# Mutating a minibinder against a DUF427 domain-containing protein

The target is a DUF427 domain-containing protein.

Target sequence: MKAIWNDIVLAESDDTVVVEGNHYFPPESLNENYLQTSDHRTTCPWKGRAHYYDLVENGTRAENAAWYYPDPSDEASEIKDHVAFYTSQVEVTE

Starting minibinder: MLERAKEISKEIISLAIKSSPKTFDKEKARKLIRELLELAKKAPKEEKEAYKKLLRKLIGDGYFQEPSISEGIALMAKKEYKEVFGEDFQ

Every structure and binding outcome described here comes from computational prediction, and none has been measured.

## Leu58 to Thr

Changing the binder's Leu58 to Thr gives a poorer predicted binder than the starting design. Leu58, in helix 3, only grazes target Pro45, yet the variant cannot be placed reliably on the target. Threonine is more polar and less suited to a helix, so the cost may lie in the binder's own structure.

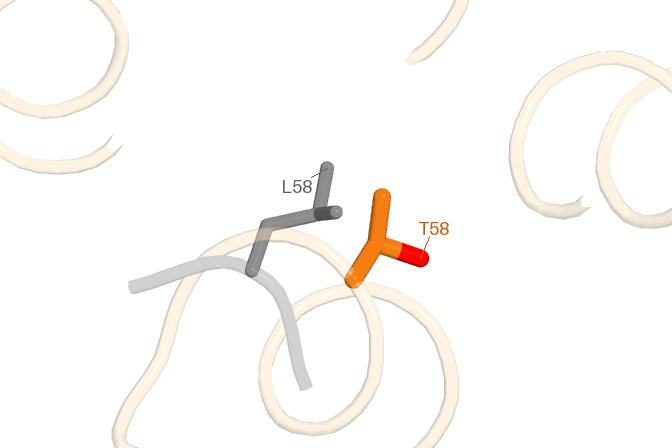
Leu58 to Thr on the earlier pose, with the old side chain gray and the new one orange; target residues, otherwise blue, are too distant to appear. Here and below, any dashes link polar atoms that lie close in one sampled model; the description keeps to bonds found in a majority of the models.

## Ala16 to Tyr and Gln65 to Ala

Ala16 to Tyr with Gln65 to Ala comes out behind in the prediction. Ala16, in helix 1, sits just within reach of target Glu20 and Trp46, while loop residue Gln65 brushes target Thr42, Tyr52 and Tyr86. No dependable binding mode emerges, and either added bulk at 16 or the lost amide at 65 could be responsible.

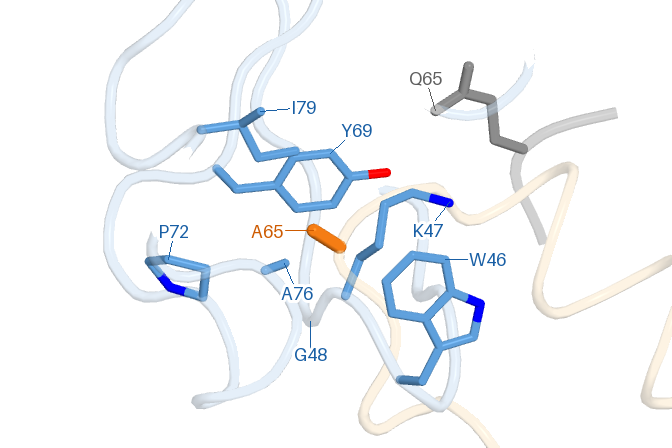
Gln65 to Ala, overlaid on the earlier pose, with target residues including Trp46, Lys47 and Tyr69.

## Gln65 to Ile

Gln65 to Ile, made alone, is predicted to destabilize the complex. The variant's position on the target is uncertain. Isoleucine cannot offer side-chain hydrogen bonds to the nearby target threonine and tyrosines, which suggests that this patch prefers a polar partner.

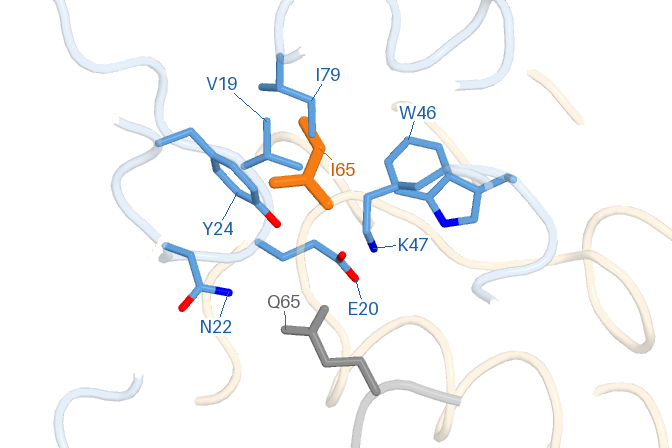
Gln65 to Ile on the earlier pose, with target residues including Glu20, Tyr24 and Trp46.

## Ile17 to Leu

With Ile17 to Leu, the modelled interaction gets weaker. Ile17, in helix 1, rests against target Trp46 and makes a backbone-to-backbone hydrogen bond with target Glu20. Leucine has the same size but branches differently and yields no clear docking, so exact shape probably matters here.

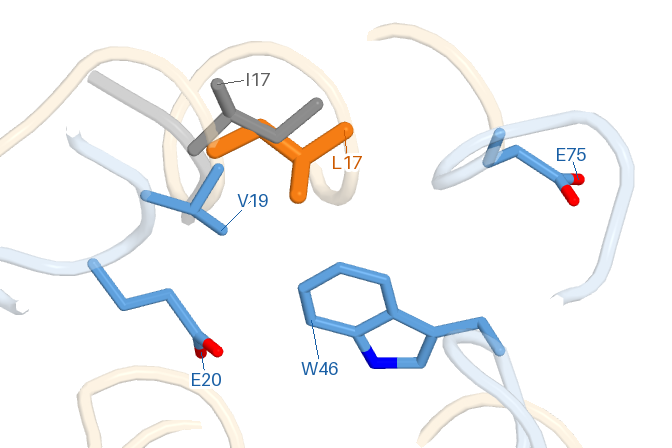
Ile17 to Leu beside target Val19, Glu20, Trp46 and Glu75.

## Ser70 to Ala

Mutating Ser70 to Ala decreases predicted affinity. Ser70, in helix 4, hydrogen bonds to target Glu20 and Trp46 and also holds Glu20 through its backbone. Alanine removes only the hydroxyl, and the pose becomes uncertain, pointing to that group as a polar anchor.

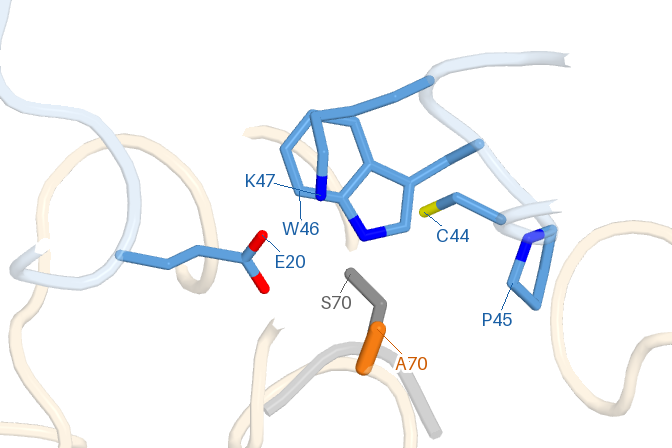
Ser70 to Ala with target Glu20 and the stretch from Cys44 to Lys47.

## Ala16 to Arg and Phe64 to Ile

The variant combining Ala16 to Arg and Phe64 to Ile is a poorer predicted binder. It puts a long, charged side chain near target Glu20 and Trp46 and removes the loop phenylalanine lying against target Pro45. Arginine could in principle pair with the glutamate, but no credible complex supports that, and the two effects cannot be separated.

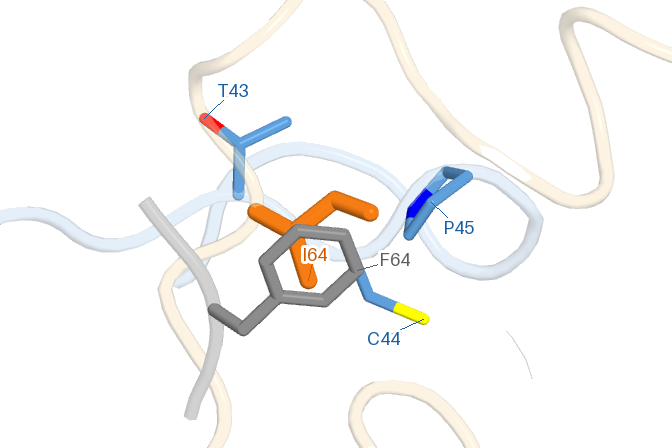
Phe64 to Ile, superimposed on the earlier pose, with target Thr43, Cys44 and Pro45.

## Ile13 to Val

Ile13 to Val comes out behind in the prediction. Ile13 reaches from helix 1 to target Trp46 and Glu75. Valine is a carbon shorter and may leave a gap, although the model is too uncertain to show it. The starting design is still the current lead.

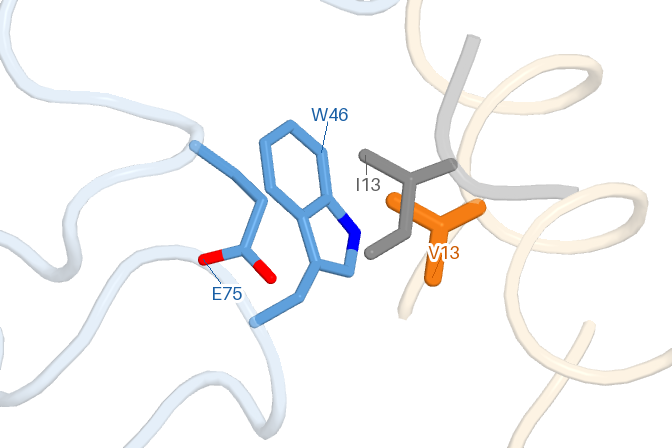
Ile13 to Val next to target Trp46 and Glu75.

## Tyr63 to Glu and Phe64 to Met

With Tyr63 to Glu and Phe64 to Met, predicted affinity increases greatly. Tyr63 only skims target Thr42 and Thr43, whereas Glu63 forms a main-chain hydrogen bond with the backbone of Thr43. Met64 keeps the contact with target Pro45, and binder Gln65 now settles against target Tyr86. In exchange, binder Pro67 loses its packing with target Tyr86, binder Ile69 its backbone hydrogen bond to target Glu20, and binder Ser70 its packing with target Trp46.

Replacing the rings with flexible side chains may let the loop seat better, though neither mutation can be credited alone. Both are carried forward in the current lead.

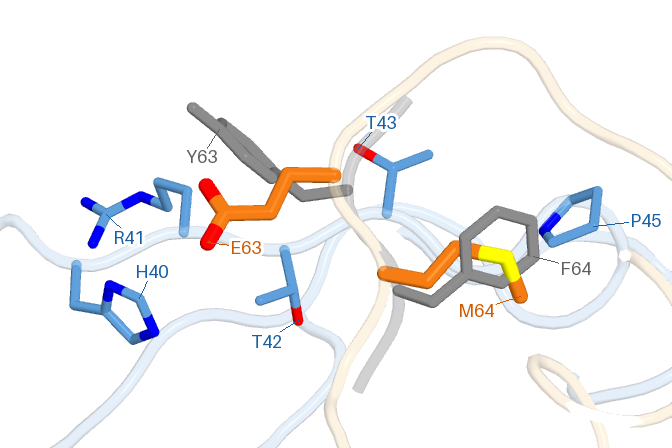
Tyr63 to Glu and Phe64 to Met with target His40, Arg41, Thr42, Thr43 and Pro45.

## Ile17 to Val and Gly60 to Leu

Ile17 to Val plus Gly60 to Leu is predicted to destabilize the complex severely. Valine shortens the side chain facing target Trp46, while leucine adds bulk at a loop glycine lightly touching target Pro45. With no trustworthy pose, lost packing and a strained loop are both plausible.

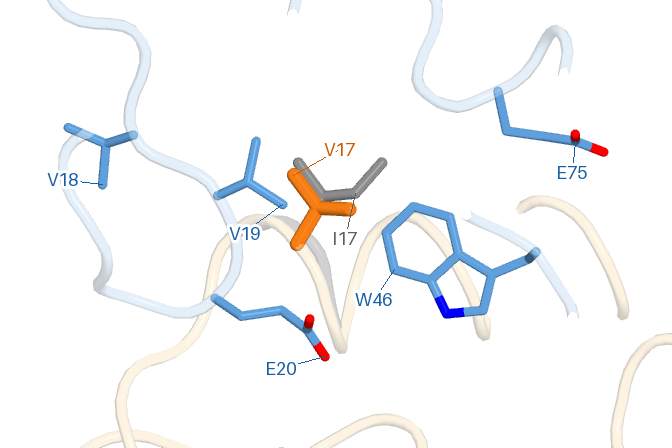
Ile17 to Val on the earlier pose, with target residues including Glu20, Trp46 and Glu75.

## Ile17 to Ala and Glu63 to Leu

Pairing Ile17 to Ala with Glu63 to Leu makes the modelled interaction much weaker. The binder finds no definite placement. Alanine gives up most of the surface that meets target Trp46. Leucine could still make the backbone bond to target Thr43, but might favor another loop shape.

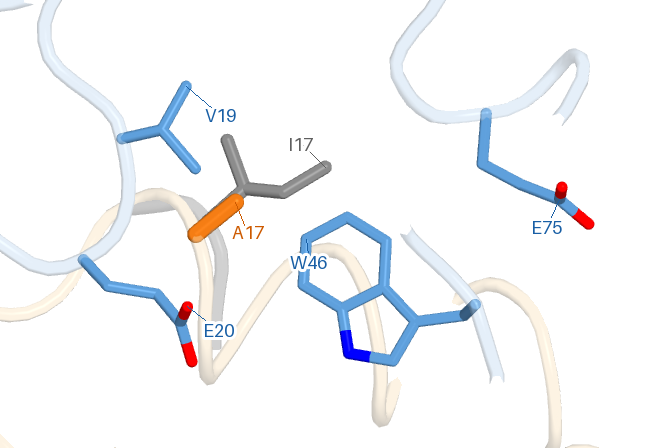
Ile17 to Ala, overlaid on the earlier pose, with target Val19, Glu20, Trp46 and Glu75.

## Glu71 to Tyr

Glu71 to Tyr comes out ahead in the prediction and joins the current lead. Neither residue at this helix 4 position makes a lasting contact with the target, so contacts do not explain the gain. One possibility is that removing a negative charge beside binder Ser70 eases the approach to target Glu20.

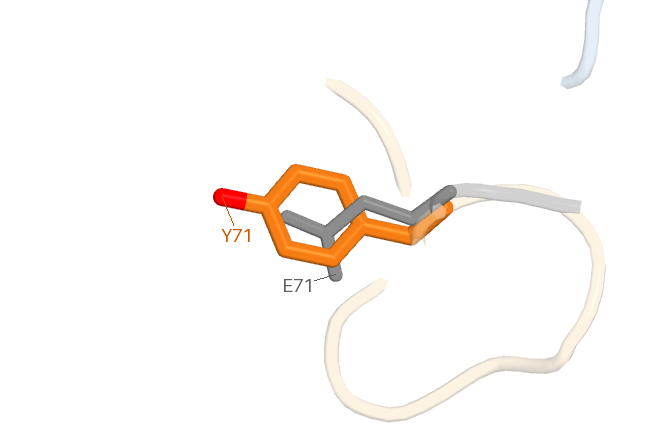
Glu71 to Tyr, with no target residue near enough to draw.

## Ile17 to Phe and Phe89 to Leu

Ile17 to Phe together with Phe89 to Leu gives a far poorer predicted binder. Its docking is unresolved. Phe89, near the binder's C terminus, has no persistent target contact, while a ring at 17 could crowd target Trp46. Position 17 is the likelier cause, though Phe89 may support the fold.

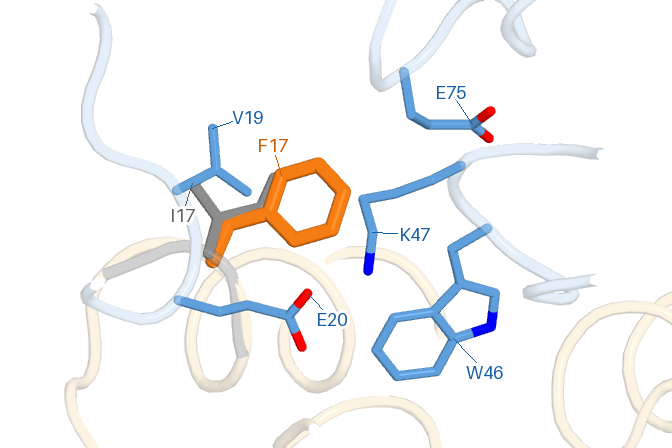
Ile17 to Phe among target Val19, Glu20, Trp46, Lys47 and Glu75.

## Leu58 to Trp and Glu63 to Tyr

After Leu58 to Trp and Glu63 to Tyr, predicted affinity decreases sharply. Tryptophan adds a large ring where leucine only just reaches target Pro45, and restoring Tyr63 may undo the backbone pairing with target Thr43. No reliable complex emerges, and the double change does not isolate the value of Glu63.

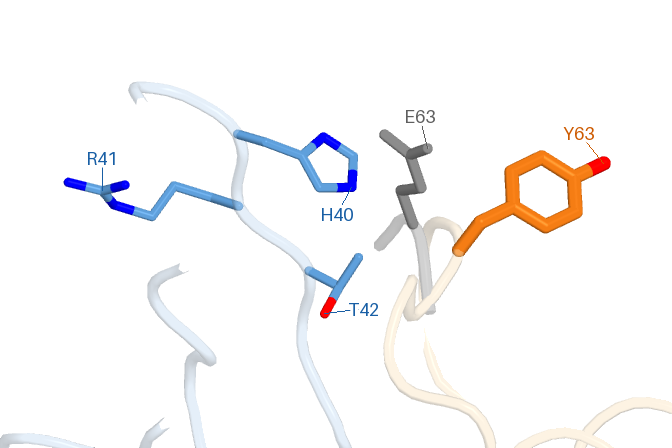
Glu63 to Tyr on the earlier pose, with target His40, Arg41 and Thr42.

## Ile13 to Trp and Glu63 to Gln

The variant with Ile13 to Trp and Glu63 to Gln comes out far behind in the prediction. It has no well-defined binding mode. Tryptophan may be too large for the space Ile13 fills beside target Trp46. Glutamine neutralizes the residue that pairs with target Thr43, a milder change that could still contribute.

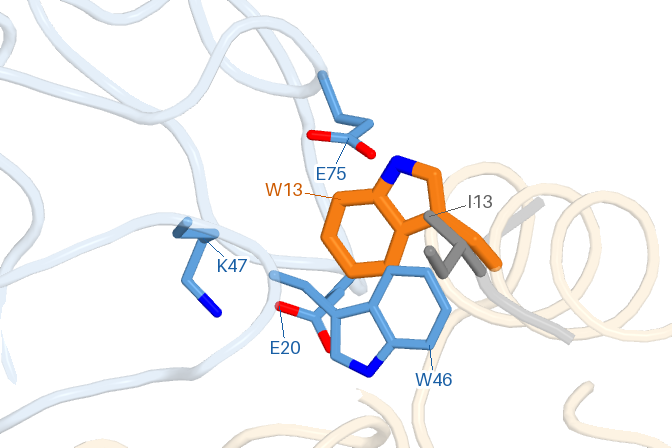
Ile13 to Trp with target Glu20, Trp46, Lys47 and Glu75.

## Ile69 to Trp

Ile69 to Trp is predicted to destabilize the complex strongly. Ile69, in helix 4, leans against target Glu20, which also hydrogen bonds with binder Ile17 and Ser70. A bulky indole may disrupt this cluster, which would fit the loss of a clear pose.

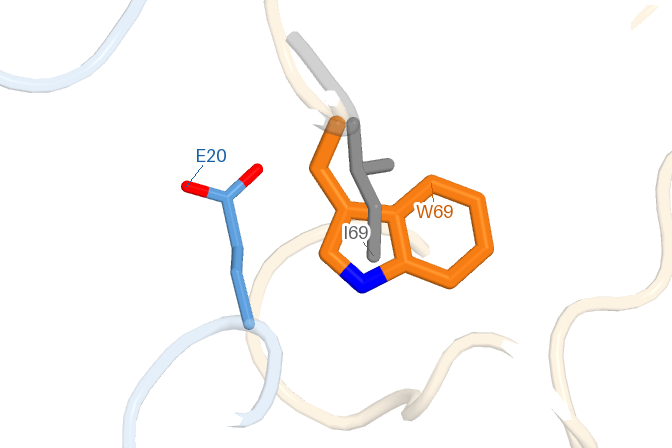
Ile69 to Trp beside target Glu20.

## Met64 to Tyr and Glu66 to Lys

With Met64 to Tyr and Glu66 to Lys, the modelled interaction gets weaker, and the current lead stays. Tyr64 still lies against target Pro45, and Lys66, like the glutamate before it, only brushes target Tyr86. These unchanged loop contacts leave the decline unexplained.

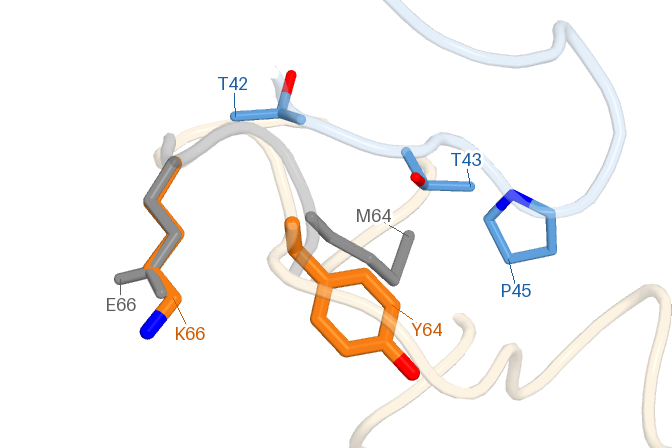
Met64 to Tyr and Glu66 to Lys with target Thr42, Thr43 and Pro45.

## Ala16 to Leu and Ser20 to Ala

Combining Ala16 to Leu and Ser20 to Ala produces a much poorer predicted binder. Binder Ala16 lightly touches target Glu20 and Trp46, and binder Ser20, in a loop, skims target Glu20 and Gly21. The variant cannot be placed with any certainty. Every larger residue tried at 16 has accompanied a loss, hinting at limited room, but always alongside another mutation.

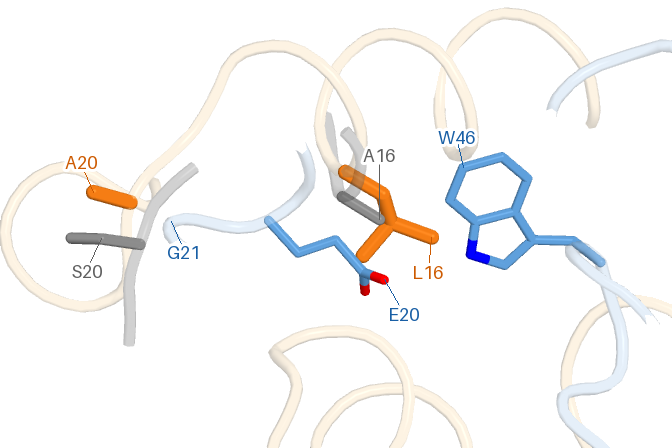
Ala16 to Leu and Ser20 to Ala with target Glu20, Gly21 and Trp46.

## Glu66 to Lys

On its own, Glu66 to Lys is predicted to stabilize the complex, and it enters the current lead. Contact with target Tyr86 stays marginal, so the gain may reflect longer-range attraction to a target with a net negative charge. The result also implicates Tyr64 in the earlier paired loss: in this background, the prediction prefers methionine against target Pro45.

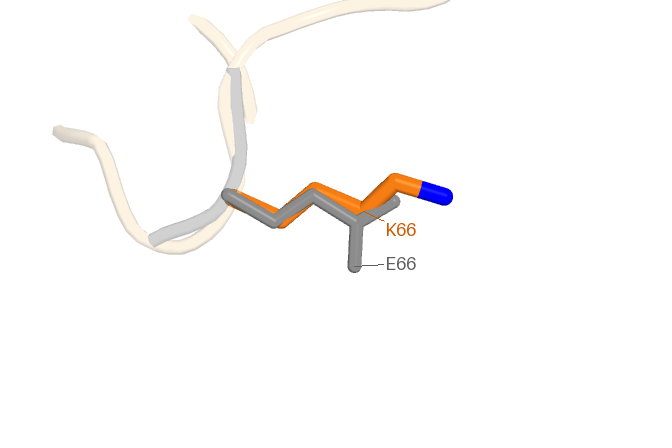
Glu66 to Lys, with no target residue close enough to be shown.

## Lys57 to Trp

Lys57 to Trp decreases predicted affinity by a large margin. From helix 3, Lys57 lies along target Trp46 and forms a salt bridge with target Glu75. Tryptophan offers neither the charge nor the slim shape, which probably explains why no convincing complex appears.

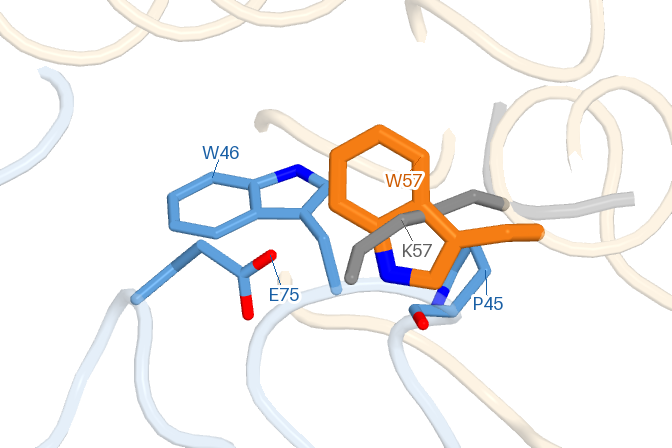
Lys57 to Trp, superimposed on the earlier pose, with target Pro45, Trp46 and Glu75.

## The final design and what the predictions favor

The best design carries Tyr63 to Glu, Phe64 to Met, Glu66 to Lys and Glu71 to Tyr, and is a far better predicted binder than the start.

Final sequence: MLERAKEISKEIISLAIKSSPKTFDKEKARKLIRELLELAKKAPKEEKEAYKKLLRKLIGDGEMQKPSISYGIALMAKKEYKEVFGEDFQ

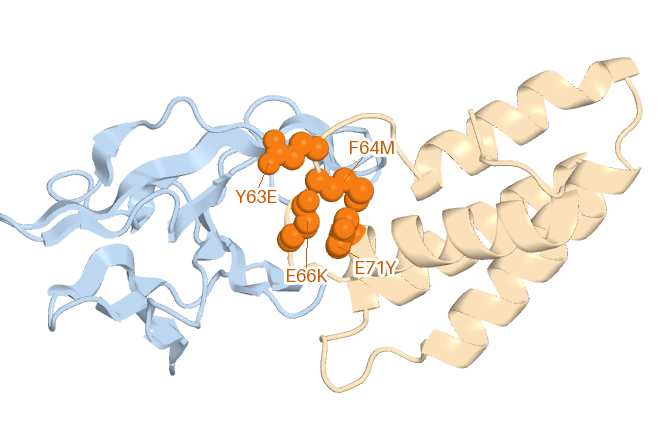
The final complex, with the target pale blue, the binder pale orange and the mutated side chains as orange spheres.

The predictions favor a close fit around target Trp46 and Glu20. On the binder, that means isoleucine at 13, 17 and 69, a serine hydroxyl at 70, and a lysine at 57 that both flanks the tryptophan and pairs with target Glu75. Backbone hydrogen bonds tie binder Ile17, Ser19 and Glu63 to target Glu20, Gly21 and Thr43, respectively.

In the binder's loop, they favor Glu63 together with a flexible, nonpolar Met64 against target Pro45. Position 65 suits glutamine, which in the final model hydrogen bonds to target Tyr52 and Tyr86 and nestles against target Trp67 and Tyr86. At the margins, Lys66 and Tyr71 are preferred to glutamate despite little or no direct contact.

The changes to avoid, by these predictions, are reshaping the interface isoleucines, removing the polar groups at 57, 65 or 70, and placing threonine at 58 or tyrosine at 64. Extra bulk at 16, 58 or 60 also looks unfavorable, though that evidence comes only from paired mutations.